The target, 3-hydroxyacyl-ACP dehydratase from a Lentimicrobiaceae bacterium: MLPKKIDISELIPQDIPMIMLDKLINHNSISTTSSLTISSDNIFCFNGQFSEVGIIENIAQTAALRSGYEAYIQGKPPAVGFIGSVKKLKIFKQPTINSTIVTKVEVITELMSALVVKGKVFEGENLIAEGDLNIFLQ

The starting design, a 93-residue minibinder: RRRRRRRLVEILRQFAREVEEELDELVSKGGGNSKALNFLKQLRRLIQAVLSMADDDDDDDDAAAAAAALRFFKNNPERLLRIIKRLTKILDQ

Modelled complex:
Amino acid sequence: MLPKKIDISELIPQDIPMIMLDKLINHNSISTTSSLTISSDNIFCFNGQFSEVGIIENIAQTAALRSGYEAYIQGKPPAVGFIGSVKKLKIFKQPTINSTIVTKVEVITELMSALVVKGKVFEGENLIAEGDLNIFLQ
Amino acid sequence: RRRRRRRLVEILRQFAREVEEELDELVSKGGGNSKALNFLKQLRRLIQAVLSMADDDDDDDDAAAAAAALRFFKNNPERLLRIIKRLTKILDQ
Repeated sequence: MLPKKIDISELIPQDIPMIMLDKLINHNSISTTSSLTISSDNIFCFNGQFSEVGIIENIAQTAALRSGYEAYIQGKPPAVGFIGSVKKLKIFKQPTINSTIVTKVEVITELMSALVVKGKVFEGENLIAEGDLNIFLQ
Repeated sequence: RRRRRRRLVEILRQFAREVEEELDELVSKGGGNSKALNFLKQLRRLIQAVLSMADDDDDDDDAAAAAAALRFFKNNPERLLRIIKRLTKILDQ
């Protein structure tokens, strides 16, 4: 079930210039996938490359996108969440301006108000970054 | 190596204080639920996440990733702060 007509602004609280994703690509009970085409004026770009901080924020916002979509289909406002921790972050390549990254978050653990996800960032078929995020929802 | 990371953490903490000053100024001018306030709050959250990652660095891969993230804030701190202040003014309008 793909939400092709849903504006991202209805699913997450971030807006320009802090927003670090363009589209909801896919969602199911265990995973959520986003995409981002990296513009030249992105605040987390330096020397033509999307920074590690931008990648962290992109993964975090994809996790928020999962919660936002779940709330949306229930007719509820987006849940507010924040990053509790980032663990085992590996960045194999920094994407360049004008490239498109696809980020998949998979649920590892969901207990009450805590969500642990594994994020994987792709450029084409190549895994360029991955990490575990602990998200606190409210 | 830990000593170098502590220096990078201190640079990020100074940047965090600059962001807090911008937040305080905006609030004192009555900038309640403005887009500028929302932007600075989201930036503060991201800075705290990076600082938290640096404190919890017993894994070699985490240490390298933490250093890389901290370096973004070191590379052009004055330029980045000017961009943030400029964006904050634009968003406050």

The site combined target loops around M18 and F44, a helix bearing V53 and E57, and a strand running through I83. Binder helix 2 laid F39, L46, A49 and M53 across this largely hydrophobic surface, while helix 3 set F72 against target F44, S51 and V53. All structures and binding effects described here came from computational prediction, and none was measured.

## Step 1: K35R and S52R

With K35R and S52R in helix 2, the design scored far above the start and became the current lead. Binder K35 had only grazed target D15, whereas R35 formed a salt bridge with it. Binder S52 had hardly reached target G84, but the longer R52 hydrogen-bonded to the backbone of target I83 and G84. A salt bridge between binder D61 and target K90 was lost. Either arginine, or both, could have supplied the gain.

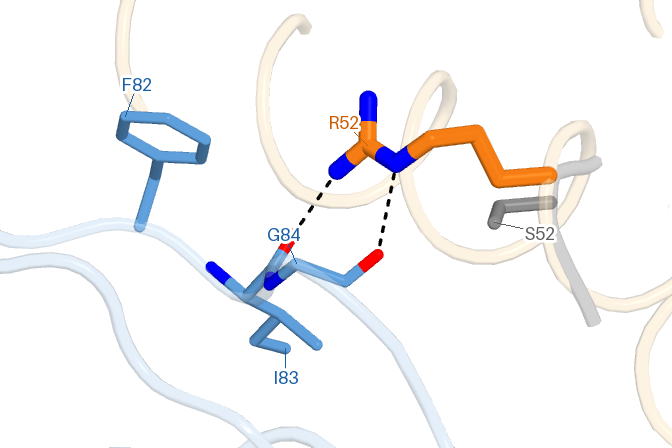
S52R beside target F82, I83 and G84, with the old side chain gray, the new one orange and target residues blue. In every panel, a dashed line is a polar contact in that particular model; the discussion ignores those that don't recur across predictions.

## Step 2: P77S

P77S, in helix 3, had a positive predicted effect and was carried forward. Neither residue made a lasting contact with the target. Nearby, however, binder R79 gained hydrogen bonds to the backbone of target I43 and C45, and binder I83 settled against target I43. Binder L43 and L46 lost contact with target F44 and E57, respectively. Removing the rigid proline may have let helix 3 adjust to the target loop.

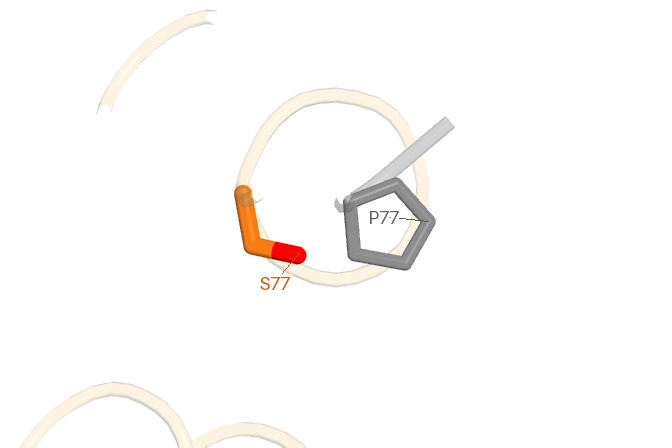
P77S, with no target residue near enough to be drawn.

## Step 3: R45W and L46D

The helix 2 pair R45W and L46D ranked far lower than the current lead. Binder W45 kept the arginine's contact with target F82 and added V80. Binder L46 had nestled among target M18, F44 and V53, whereas D46 gave up those contacts and sat close to target E57. Replacing hydrophobic packing with two neighboring negative charges was the likelier cause, although the mutations were not separated.

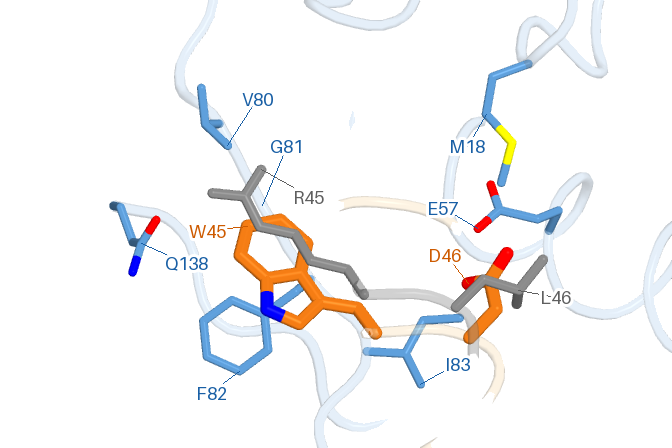
L46D and R45W with target residues including M18, E57, V80 and F82.

## Step 4: D56N and F72Q

D56N and F72Q together made a much poorer predicted binder. In helix 2, neutral N56 could not keep the salt bridge to target K87. In helix 3, the F72 ring had touched target F44, F46, S51 and V53; Q72 instead lay against target S51 and E52 and hydrogen-bonded to the latter's backbone. That bond apparently did not make up for the lost packing and charge pairing.

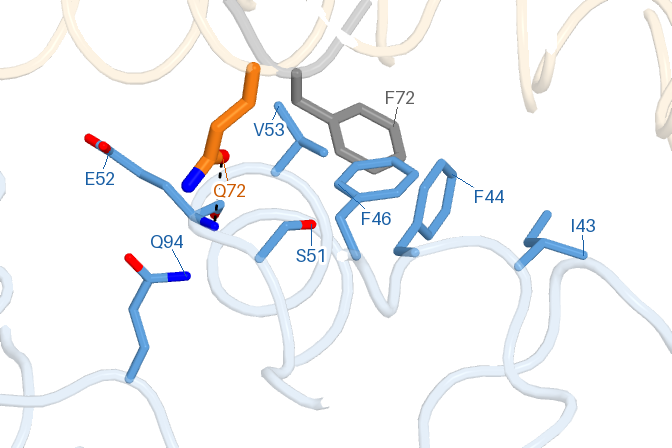
F72Q with target residues including F44, F46, S51, E52 and V53.

## Step 5: D58Y and N76P

The predicted effect of D58Y with N76P was strongly negative. Binder position 58, in a loop, had no persistent target contact before or after. Binder P76 still touched target F46, as N76 had, but binder F72 lost its hold on F46, and binder R79 and I83 lost theirs on target I43. Proline lacks the backbone NH that helices use for hydrogen bonding, so it may have distorted helix 3.

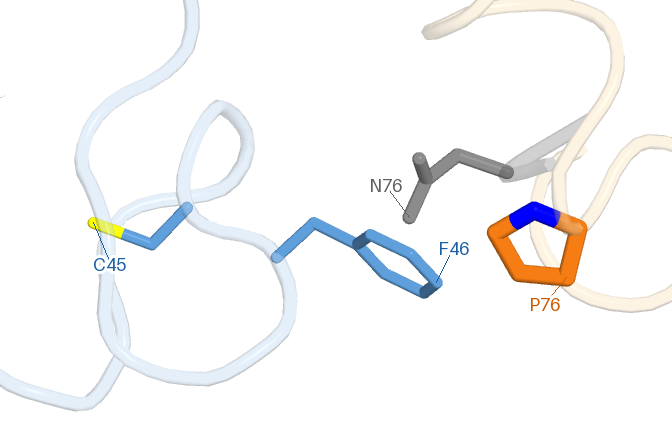
N76P beside target C45 and F46.

## Step 6: Q42H and R45I

Q42H and R45I, both in helix 2, ranked higher and gave the new current lead. Binder H42 lost the glutamine's hydrogen bond to target Q14 but kept its packing against Q14 and M18 and added P13. Binder I45 reached target I83 as well as F82, plausibly because a branched hydrophobic side chain suited that nonpolar pair. Binder R35 and N38 also gained contacts along target Q14 to I16. The credit belonged to the two mutations jointly.

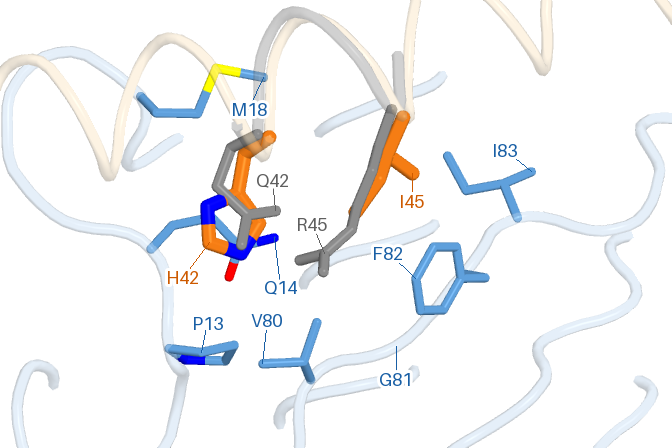
Q42H and R45I with target residues including P13, Q14, M18, F82 and I83.

## Step 7: N38W and L80E

Combining N38W and L80E gave a design that scored far below the current lead. Binder N38, in helix 2, had hydrogen-bonded to the backbone of target P13 and D15, while L80, in helix 3, had brushed target I43. The variant could not be placed reliably on the target, so its contacts were unknown. Tryptophan may have been too bulky there, or glutamate unwelcome beside a hydrophobic residue.

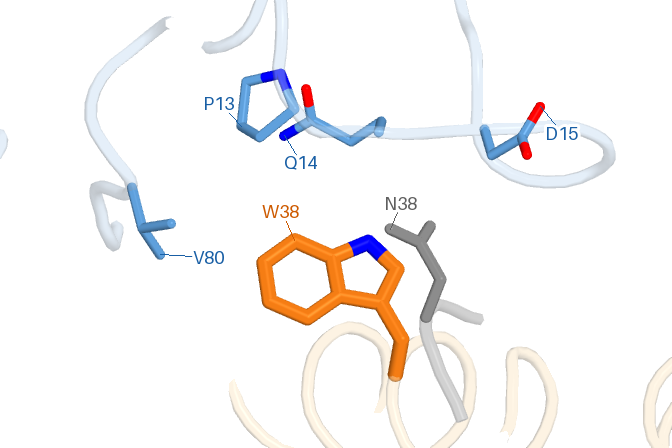
N38W with target P13, Q14, D15 and V80.

## Step 8: L43K and M53F

L43K and M53F, both in helix 2, had a large negative predicted effect. Binder L43 had lightly touched target M18, and binder M53 had rested on target I56 and V86. No trustworthy binding geometry emerged for the variant. A charge near the hydrophobic interface and a rigid ring in place of flexible methionine were both possible causes.

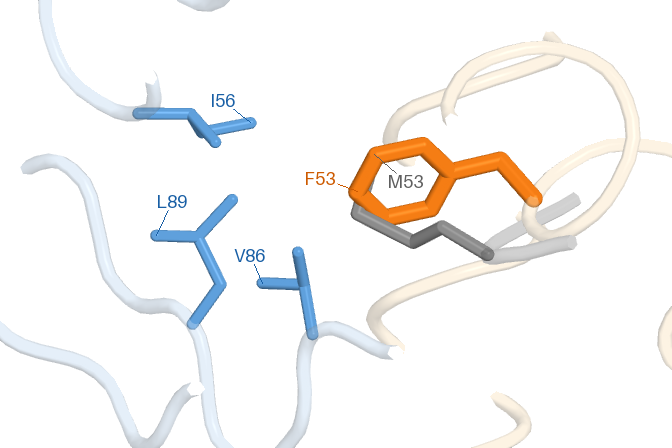
M53F with target I56, V86 and L89.

## Step 9: D61E

D61E, in helix 3, left the ranking essentially unchanged and was not kept. Binder D61 had skimmed target L89 and K90, and the longer E61 leaned against K90. The charge was conserved, and the extra reach brought no evident benefit.

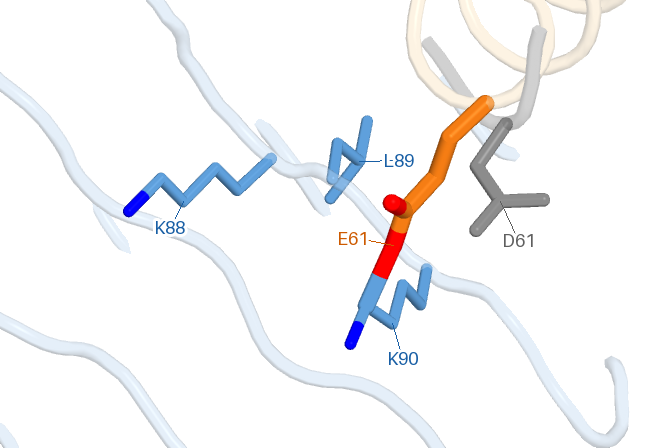
D61E beside target K88, L89 and K90.

## Step 10: R52T

R52T scored about level with the current lead, which retained its arginine. The short threonine in helix 2 only grazed target G84 and lost the hydrogen bonds to the backbone of target I83 and G84. Those bonds therefore seemed dispensable in this background, a reason not to assume that they had driven the gain in step 1.

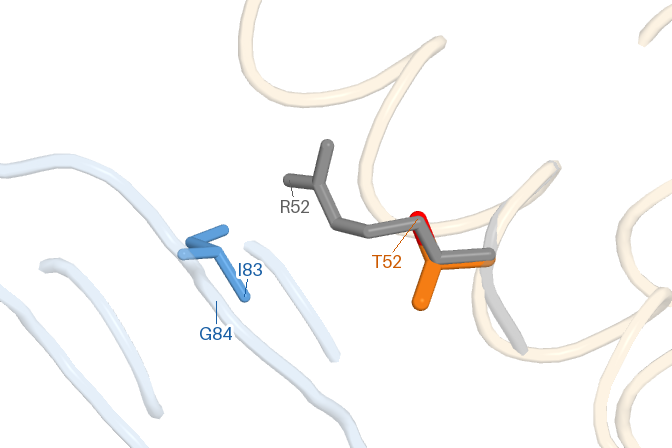
R52T beside target I83 and G84.

## Step 11: A65I and I83T

The helix 3 mutations A65I and I83T had a neutral predicted effect and were not adopted. Binder I65 added target I91 to the alanine's contact with L89, while binder T83 left target I43 and scarcely reached P17. Elsewhere, binder D58 gained a salt bridge to target K87, but binder I45, L46 and D62 lost contact with target I83, I56 and L89, respectively. Gains and losses may have canceled, or each may have mattered little.

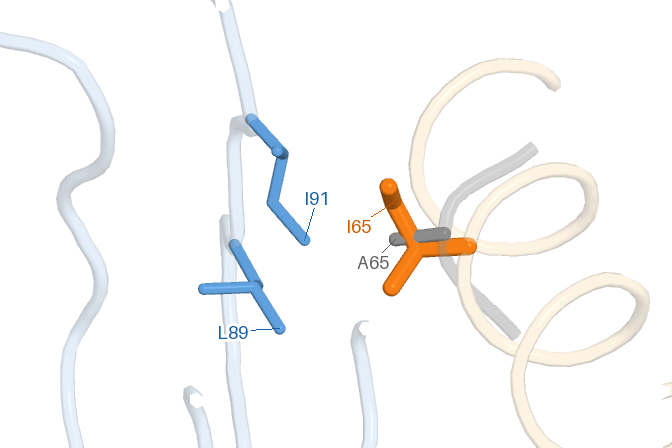
A65I beside target L89 and I91.

## Step 12: I83T

On its own, I83T ranked alongside the current lead, which stayed in place. The smaller, more polar threonine again traded packing against target I43 for a glancing contact with P17. That packing thus appeared nonessential, and comparison with step 11 suggested that A65I had added little.

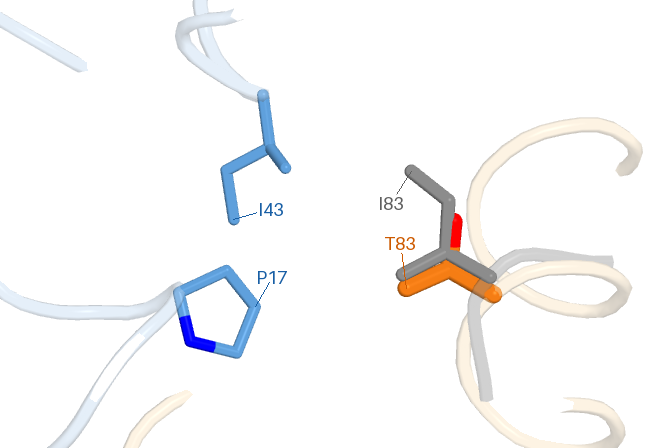
Binder I83T beside target P17 and I43.

## Step 13: Q14A and D61E

The binder mutations Q14A and D61E produced neither a better nor a poorer predicted binder and were set aside. Position 14, in helix 1, had no sustained target contact with either side chain. Binder E61 lay against target K88 this time, rather than K90, suggesting that it had no strongly preferred partner.

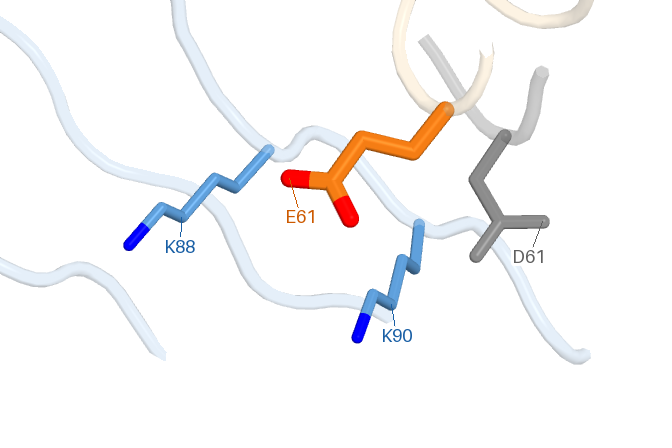
D61E beside target K88 and K90.

## Step 14: D61E and E78G

Pairing D61E with E78G also made no appreciable difference to the ranking, and neither was carried forward. Binder E61 again met target K88, while position 78 formed no stable target contact before or after. Glycine often destabilizes helices, but no such cost was apparent at this spot in helix 3.

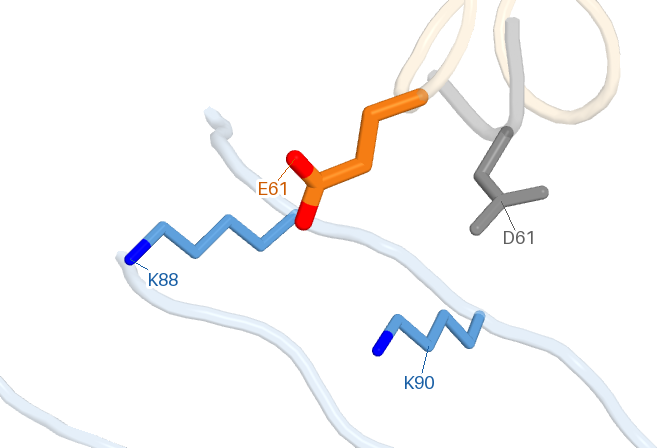
D61E with target K88 and K90.

## Step 15: L46F and A69K

With L46F and A69K, the design ranked far lower than the current lead. Binder L46, in helix 2, had been surrounded by target M18, F44, V53, I56 and E57, and binder A69, in helix 3, had just reached target E52 and V53. The variant's placement was too uncertain to assign contacts. Both replacements were larger, so either could have crowded the target helix.

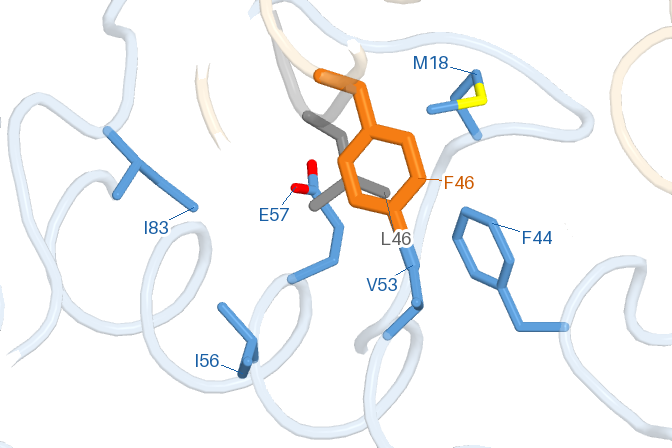
L46F among target M18, F44, V53, I56, E57 and I83.

## Step 16: F72H and N76D

F72H and N76D, in helix 3, yielded a far poorer predicted binder. Binder H72 hydrogen-bonded to target Q94 but lost the phenylalanine's packing against F44, F46, S51 and V53. Binder D76 still touched target F46. Helix 2 contacts also shifted, with gains at binder L43 and M53 and losses at R35 and N38. As in step 4, a polar residue seemed a poor substitute for F72, though neither substitution was tested alone.

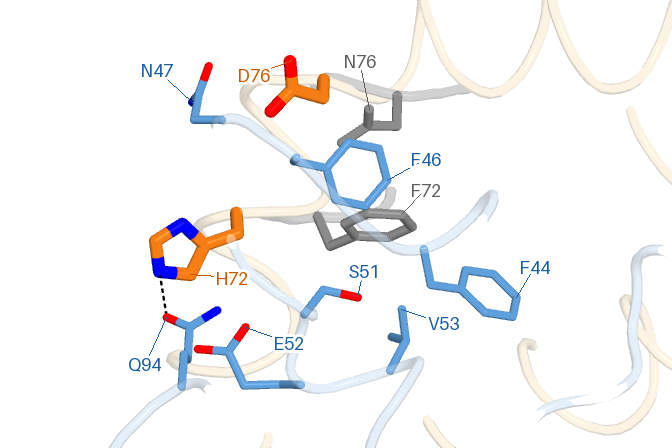
F72H and N76D with target residues including F44, F46, V53 and Q94.

## The final design and the target's preferences

The best design came from step 6. It carried K35R, Q42H, R45I, S52R and P77S, scored far above the start, and had a confidently predicted interface.

Its sequence: RRRRRRRLVEILRQFAREVEEELDELVSKGGGNSRALNFLKHLRILIQAVLRMADDDDDDDDAAAAAAALRFFKNNSERLLRIIKRLTKILDQ

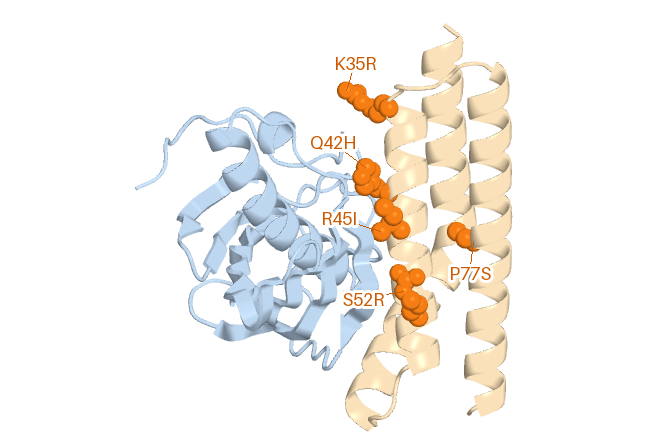
The whole final complex, with the target pale blue, the binder pale orange and side chains that differ from the start as orange spheres.

The predictions favored a closely fitting hydrophobic center: binder leucine at 46 among target M18, F44 and V53, phenylalanine at 72 against target F44 and F46, and methionine at 53 on target I56 and V86. Binder F39, never varied, covered target P17, M18 and I43. Around this center, they favored binder R35 paired with target D15, binder N38 and H42 along the same target loop, and binder I45 on target F82 and I83. These preferences were inferred from paired mutations. Only serine in place of proline at binder 77 was isolated as a gain, whereas the changes tried at binder 14, 52, 61, 65, 78 and 83 in the final design mattered little.

The predictions disfavored designs with an acid or a bulky ring at binder 46, a polar residue at 72 or proline at 76. They also disfavored those that combined a large aromatic at 38 or 53 with a new charge bordering the hydrophobic surface.